Designing an antibody Fv against a DUF1870 domain-containing protein from Enterobacterales

Target sequence: MNNFELKQLRKLLFLSPSEAAEEIGNVETRTWQRWEKGERAIPLDVISKIQMLALTRQERLSVEPDSNDYNYQYIELFDDFINVSGVKSIVKWRLAQSVAAQLLLERESEAWRMEEIIQDEG

Starting heavy chain (HC) and light chain (LC), each numbered sequentially: VH: QVQLVQSGAEVKKPGASVKVSCKASGYTLSVARLNWVRQAPGQGLEWMGWIQDWPPFTNYAQKVQGRVTMTADTSTSTAYMDLRSLRSDDTAVYYCARSVVVDFGYLMDVWGQGTTVTVSS VL: DIVMTQTPLSLSVTPGQPASISCKSSQSLRPRRGFGYLYWYLQKPGQPPQLLIYKVETRFSGVPDRFSGSGSGTDFTLKISRVEAEDVGIYYCMQSFNKSNTFGQGTKVEIK

Backbone model:
Amino acid sequence: MNNFELKQLRKLLFLSPSEAAEEIGNVETRTWQRWEKGERAIPLDVISKIQMLALTRQERLSVEPDSNDYNYQYIELFDDFINVSGVKSIVKWRLAQSVAAQLLLERESEAWRMEEIIQDEG
Amino acid sequence: QVQLVQSGAEVKKPGASVKVSCKASGYTLSVARLNWVRQAPGQGLEWMGWIQDWPPFTNYAQKVQGRVTMTADTSTSTAYMDLRSLRSDDTAVYYCARSVVVDFGYLMDVWGQGTTVTVSS
Amino acid sequence: DIVMTQTPLSLSVTPGQPASISCKSSQSLRPRRGFGYLYWYLQKPGQPPQLLIYKVETRFSGVPDRFSGSGSGTDFTLKISRVEAEDVGIYYCMQSFNKSNTFGQGTKVEIK
Repeated sequence: MNNFELKQLRKLLFLSPSEAAEEIGNVETRTWQRWEKGERAIPLDVISKIQMLALTRQERLSVEPDSNDYNYQYIELFDDFINVSGVKSIVKWRLAQSVAAQLLLERESEAWRMEEIIQDEG
Repeated sequence: QVQLVQSGAEVKKPGASVKVSCKASGYTLSVARLNWVRQAPGQGLEWMGWIQDWPPFTNYAQKVQGRVTMTADTSTSTAYMDLRSLRSDDTAVYYCARSVVVDFGYLMDVWGQGTTVTVSS
Repeated sequence: DIVMTQTPLSLSVTPGQPASISCKSSQSLRPRRGFGYLYWYLQKPGQPPQLLIYKVETRFSGVPDRFSGSGSGTDFTLKISRVEAEDVGIYYCMQSFNKSNTFGQGTKVEIK
């Protein structure tokens, strides 16, 4: 896995560089950014963790439309995610957002559209 | 050196529960899944489910869904498989096996020694 | 769940001769949104299973090159170019396509 793939997988998982650095790398944000720039080799354990998250995302997307796991909610605020799910995990929160965003085109995933707020600049 | 060491043999009556432990050493639970696989006498391997500590998820085989609970205690590096409402056809050797990710694939590369569970009247 | 069917279920081989084991899945392991992950395991007498092949054809560390995997879609094959006495045991294919795993029935390999 190269620096380009690391960056694109992070973006696909909806993780900021600081969140990925903390949750996956256990490093400072600058160290993570150097990996994404190709200035340092990516540690094998970091590669394994981000690949595991990507596989977990793919598994969630493979759920049948008629199952309880199909209708992911896009919950914009982490505190609200904790209140709804009972889970205090940045990674699970971002994973749920990423899955919900991908399922936008499926009619049964209307929950995240109900949370969308149209804001005027101003 | 990665090792999985399981708890000892169990004898149970139908309707009881069994809890098998699997202690890991030489790796961090957060970078792997722990699978449970059983093998009835003279039969093939049957996958029962896995637990993933980070991010936390479980997945159970349909055949045991509703009767099994898989847990992990990261402070002791020990995973547990709790099988309830035991029947005679649950008699088997129960293995734990870790899965690690290599190039976008899970590998069950390390297995425990097995735990014999006998369910009889 | 995906059903994995192995043939033959039993195989007696003269030492030094080749062996071939077939594994068929009830669904393609290559849908547009998934990955085809097929594995081969060996369970020697009195031992837990050990990994031989992952991702259809990739040998696990320490596995001799007389073992090879091939196949795609629904049809997969494990070949042993020259069977040795240490190869005795039960061979299982396994799929890990959707978050669930399933094993084939097993193929017992014996020496004549």

All structures and binding outcomes here are computed predictions, not measurements.

1. What do HC D103R, LC F35N and LC K99R do? HC Asp103 makes a backbone hydrogen bond to target Gln51, LC Phe35 has no steady contact, and LC Lys99 lies by target Glu59 and Arg60 while salt-bridging Asp69. The variant ranks far worse than the start. It cannot be placed reliably on the target, so contacts offer no explanation.

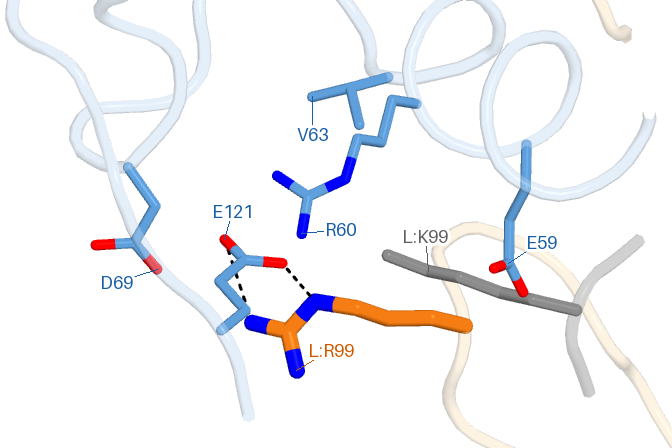
LC K99R with target Glu59, Arg60 and Asp69, the old side chain gray, the new orange and the target blue. These views use one predicted model apiece and draw its polar contacts as dashes; the text goes by what most predictions agree on, which may be fewer bonds.

2. How does the start respond to HC T28D, HC W54F and LC K99G? HC Thr28 has no steady contact, HC Trp54 covers target Ile24, Lys49, Met52, Leu53 and Val91, and LC Lys99 pairs with target Asp69 near Arg60. This variant ranks better and becomes the running best. HC Phe54 keeps the patch and adds target Glu23, while LC Gly99 makes a backbone hydrogen bond to target Glu59. A snugger ring or less charge repulsion may help, but no swap is isolated.

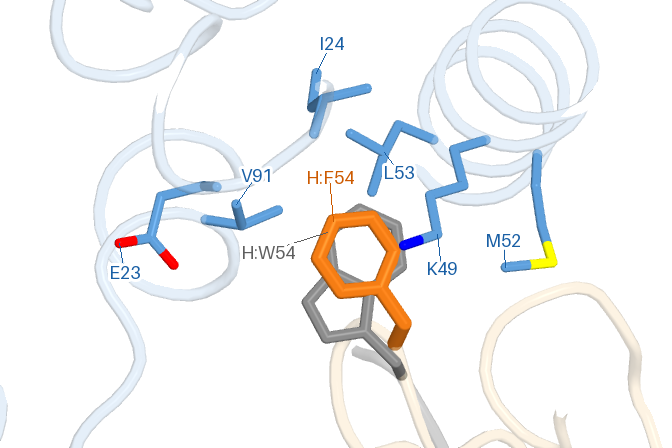
HC W54F among target Glu23, Ile24, Lys49, Met52, Leu53 and Val91.

3. What follows from HC F54Y, HC V101L and LC G34S? HC Phe54 occupies that largely nonpolar patch, HC Val101 meets target Gln51, Met52 and Leu55, and LC Gly34 grazes target Gln58 and Ser62. Against the running best, it ranks far worse. HC Tyr54 hydrogen-bonds to the target's Glu23 backbone but leaves Met52 and Val91, while HC Leu101 keeps valine's partners. The hydroxyl may pull the ring out of place.

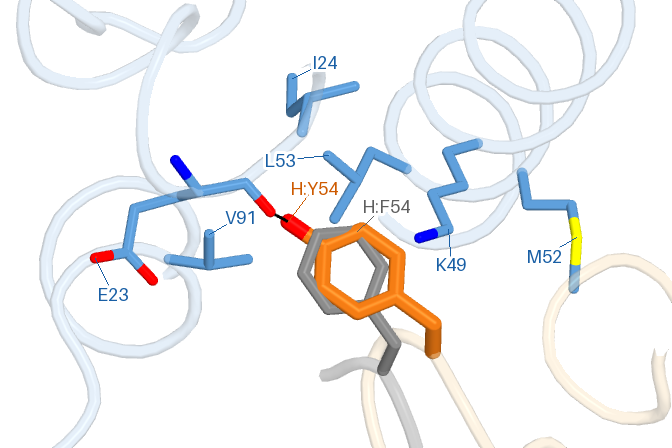
HC F54Y beside target Glu23, Ile24, Met52 and Val91.

4. What about HC L29I, F104L and Y106F? HC Leu29 has no steady partner, HC Phe104 rests on target Leu9, Gln51 and Leu55 with a backbone hydrogen bond to Gln51, and HC Tyr106 meets target Met52 and Leu55. The result ranks worse. HC Phe106 retains its neighbours, but HC Leu104 only brushes target Leu55, suggesting that the lost ring is the cost.

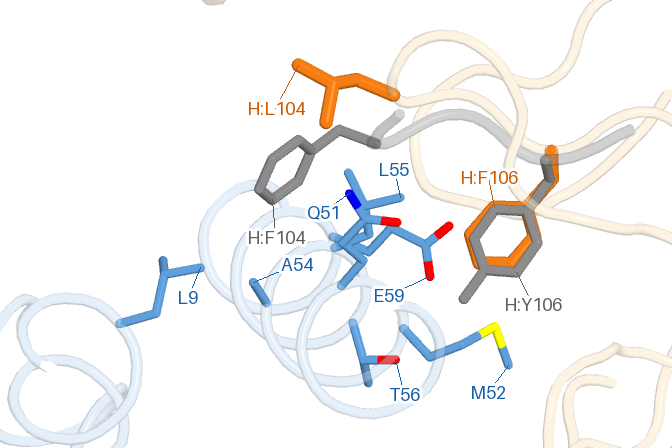
HC Y106F and F104L with target Leu9, Gln51, Met52 and Leu55.

5. How do HC S30V, F57M and V101M fare? HC Ser30 skims target Lys49 and Met52, HC Phe57 contacts target Thr56, Arg60, Lys92 and Leu95, and HC Val101 sits on target Gln51, Met52 and Leu55. They rank about the same and are not kept. HC Met57 holds only target Thr56, while HC Met101 adds target Ser48, so gains may offset losses.

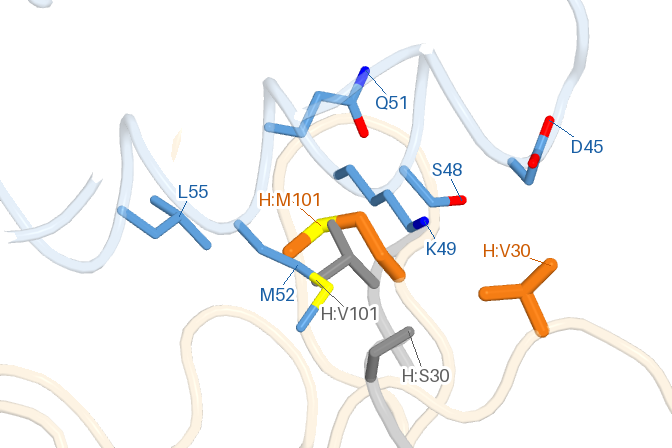
HC V101M and S30V with target Ser48, Lys49, Gln51 and Met52.

6. What happens with HC A32G, HC F104G and LC R33F? HC Ala32 grazes target Met52, HC Phe104 engages target Leu9, Gln51 and Leu55, and LC Arg33 bonds to the target's Leu61 backbone and Glu106. The variant ranks far worse. LC Phe33 contacts target Gln58, Leu61 and Gln102, but HC Gly104 makes almost no contact. Glycine probably leaves the ring's space empty.

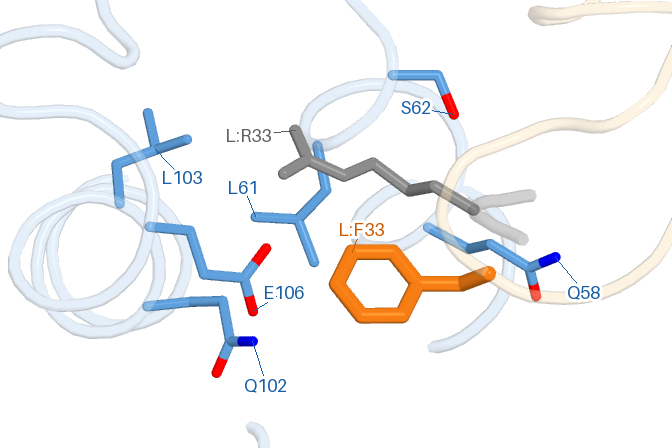
LC R33F with target Gln58, Leu61, Gln102 and Glu106.

7. Where do HC F54Y, F104N and G105N lead? HC Phe54 covers the patch around target Ile24, HC Phe104 reaches target Leu9 and Gln51, and HC Gly105 brushes target Leu55. Together they rank far worse. HC Tyr54 again trades target Met52 and Val91 for a bond to Glu23, and both asparagines make little or no contact. Added polarity seems ill suited to these two ring sites.

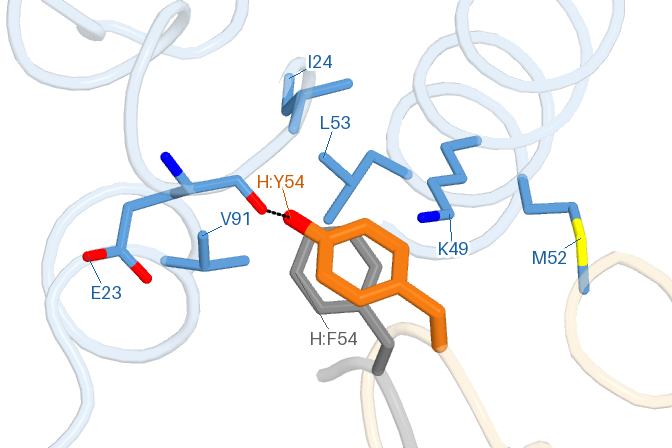
HC F54Y among target Glu23, Lys49, Met52, Leu53 and Val91.

8. What comes of HC V101L, LC G34R and LC F35I? HC Val101 touches target Gln51, Met52 and Leu55, LC Gly34 skims target Gln58 and Ser62, and LC Phe35 now leans on target Leu55 and Gln58. This ranks worse. HC Leu101 keeps the same partners, but both LC positions disengage and HC Phe104 loses target Leu9. Lost ring packing is a plausible cause.

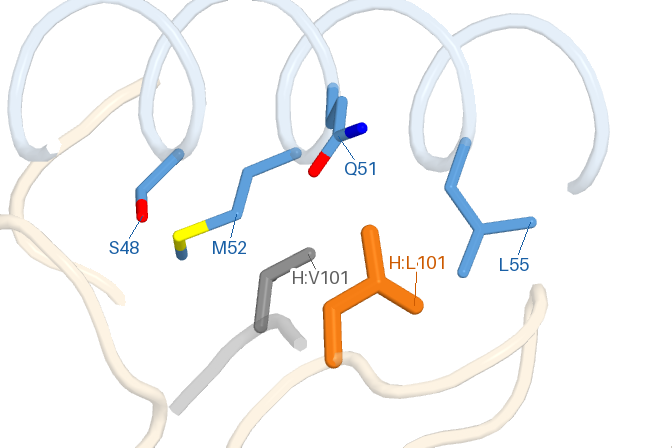
HC V101L beside target Ser48, Gln51, Met52 and Leu55.

9. How do HC D103G, HC F104S and LC F35N compare? Both original HC residues make backbone hydrogen bonds to target Gln51, and the two rings between them cover target Leu9, Gln51, Leu55 and Gln58. The variant ranks worse than the running best. These positions retain only a faint touch from HC Ser104 to target Leu55, probably because small residues cannot fill in for the rings.

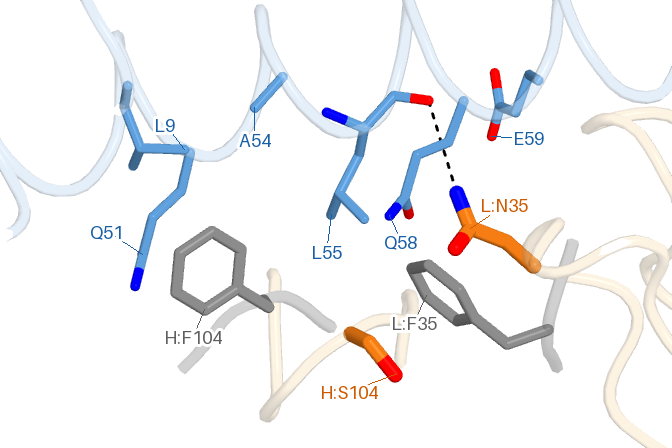
HC F104S and LC F35N with target Leu9, Gln51, Leu55 and Gln58.

10. What is the effect of HC R33L, LC R33H and LC G99S? HC Arg33 salt-bridges target Glu59, LC Arg33 does likewise with target Glu106, and LC Gly99 has its backbone bond to target Glu59. The combination ranks worse. All these bonds vanish, although LC Ser99 rests against target Glu59. Leaving that acid without its charged partner likely contributes.

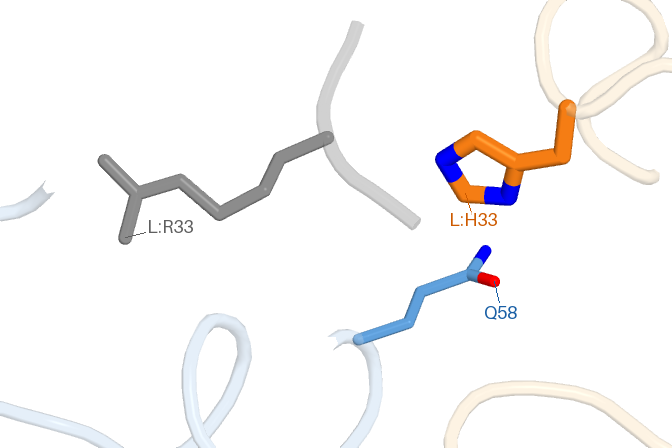
LC R33H near target Gln58, with the old binder laid onto the new pose.

11. What do HC V31E, V102T and F104H bring? HC Val31 contacts target Lys49, HC Val102 grazes target Gln51, and HC Phe104 lies on target Leu9, Gln51 and Leu55. They rank worse. HC Glu31 only skims the target, and HC Thr102 and His104 have no steady contact. A smaller, polar ring appears to be a poor substitute for phenylalanine.

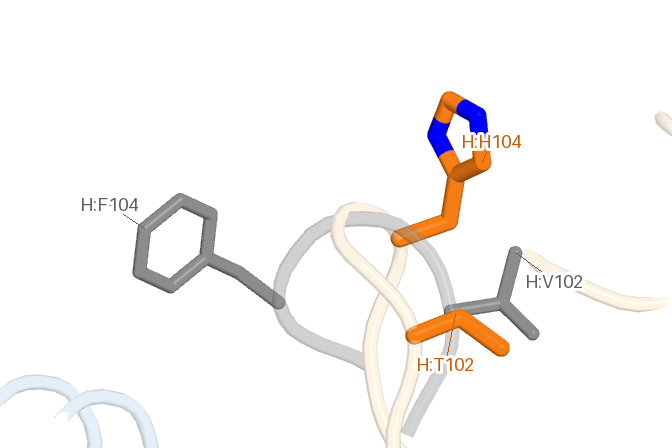
HC F104H and V102T, with the old binder laid onto the new pose and no target residue drawn.

12. How does a variant with HC V31T, HC P56D and LC R33F do? HC Val31 meets target Lys49, HC Pro56 has packing and a backbone bond with target Lys92, and LC Arg33 holds target Leu61 and Glu106. It ranks better, and all three swaps join the running best. HC Asp56 keeps the backbone bond and adds a salt bridge to target Lys92, HC Thr31 meets target Asp45, and LC Phe33 meets target Gln58. The new charge pair may help, though its share is unknown.

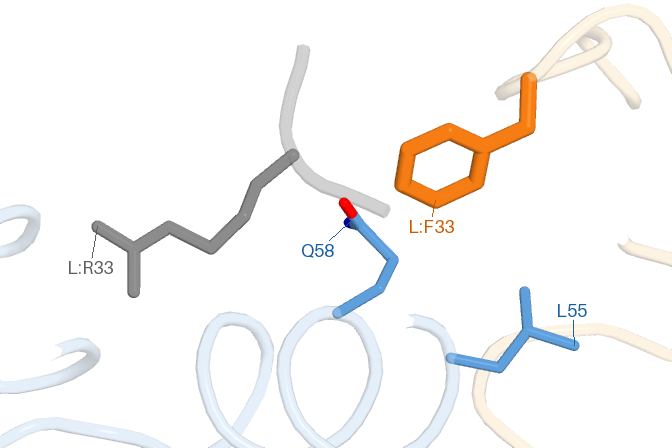
LC R33F near target Leu55 and Gln58, with the old binder laid onto the new pose.

13. What results from HC W50F, F54N and F57H? HC Trp50 brushes target Glu59, HC Phe54 covers target Glu23, Ile24, Lys49 and Val91, and HC Phe57 spans target Thr56, Arg60, Lys92 and Leu95. The variant ranks worse than the new running best. HC Asn54 scarcely reaches the target, while HC His57 keeps target Thr56 and hydrogen-bonds to Glu59. New polar bonds apparently fail to repay the lost packing.

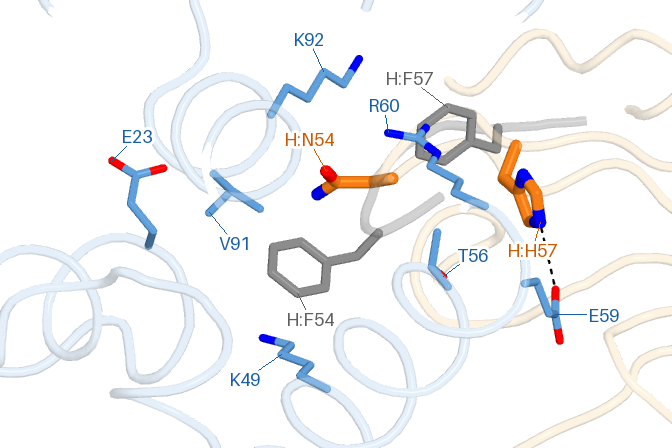
HC F57H and F54N with target Lys49, Thr56, Glu59, Val91 and Lys92.

14. What about HC F54W, D56E and F104S? HC Phe54 sits by target Ile24, HC Asp56 pairs with target Lys92, and HC Phe104 holds target Leu9 and Gln51. This set ranks worse. HC Trp54 still covers the patch, but HC Glu56 lacks the salt bridge and HC Ser104 loses both partners. The last swap is the likeliest cause, given the earlier variants there.

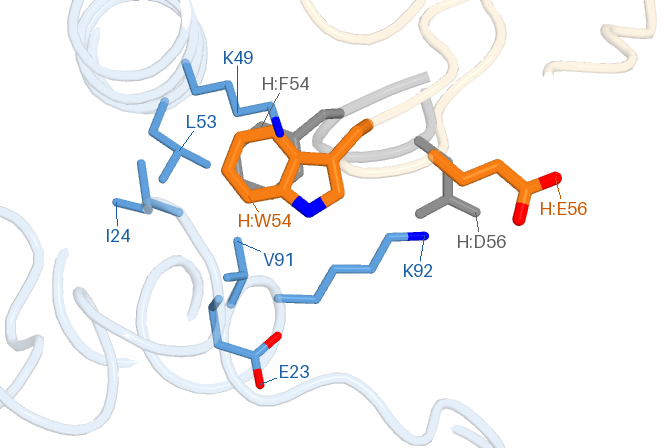
HC F54W and D56E with target Ile24, Lys49, Val91 and Lys92.

15. Where do HC S30D, HC D56E and LC N98G land? HC Ser30 grazes target Lys49 and Met52, HC Asp56 salt-bridges target Lys92, and LC Asn98 hydrogen-bonds to target Ser62. The ranking is about level, so the running best stays. HC Asp30 gains a salt bridge to target Lys49, perhaps balancing the lost bridge to Lys92 and bond to Ser62.

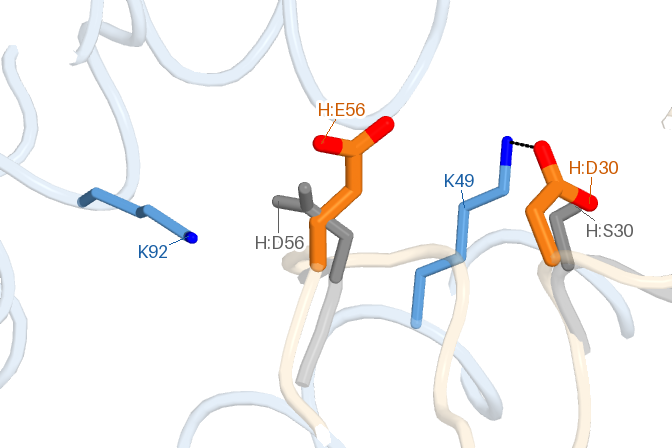
HC S30D and D56E with target Lys49 and Lys92.

16. What happens with HC T58I, HC V102I and LC R30V? HC Val102 lightly touches target Gln51, while HC Thr58 and LC Arg30 have no steady contact. The variant ranks about the same and is set aside. The new residues are just as uninvolved, which probably explains the tie.

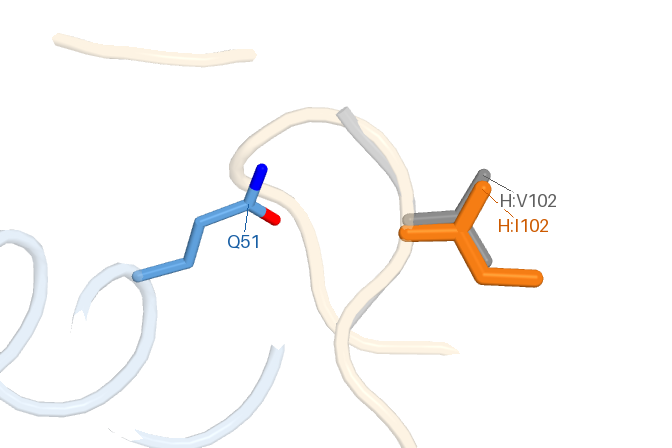
HC V102I beside target Gln51.

The best design overall is variant 12, which ranks far better than the start and has a confidently predicted interface. It carries HC T28D, V31T, W54F and P56D, with LC R33F and K99G.

Final sequence: VH: QVQLVQSGAEVKKPGASVKVSCKASGYDLSTARLNWVRQAPGQGLEWMGWIQDFPDFTNYAQKVQGRVTMTADTSTSTAYMDLRSLRSDDTAVYYCARSVVVDFGYLMDVWGQGTTVTVSS VL: DIVMTQTPLSLSVTPGQPASISCKSSQSLRPRFGFGYLYWYLQKPGQPPQLLIYKVETRFSGVPDRFSGSGSGTDFTLKISRVEAEDVGIYYCMQSFNGSNTFGQGTKVEIK

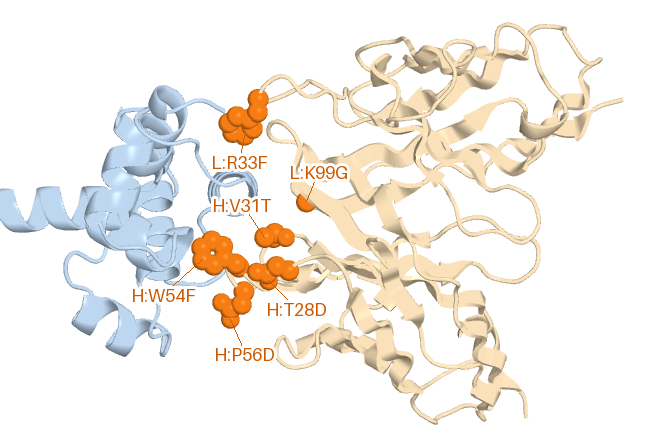
The whole final complex, target pale blue and binder pale orange, with side chains that differ from the start as orange spheres.

The predictions favor nonpolar rings against the target's helices: HC Phe104 on target Leu9 and Gln51, and HC Phe54 on target Ile24, Lys49 and Val91. HC Phe57, Val101 and Tyr106 extend that packing, although methionines at 57 and 101 are tolerated together. Around this core they favor matched polar partners: HC Arg33 with target Glu59, HC Asp56 with target Lys92, and HC Asp103 with its backbone bond to target Gln51. Glycine at LC 99 avoids placing a positive charge beside target Arg60.

They disfavor smaller or polar residues at HC 104, tyrosine or asparagine at HC 54, leucine at HC 101, and replacing HC Arg33, HC Asp103 or LC Phe35. Because the swaps always come in groups, each preference is an inference, with the most consistent support for keeping HC Phe104.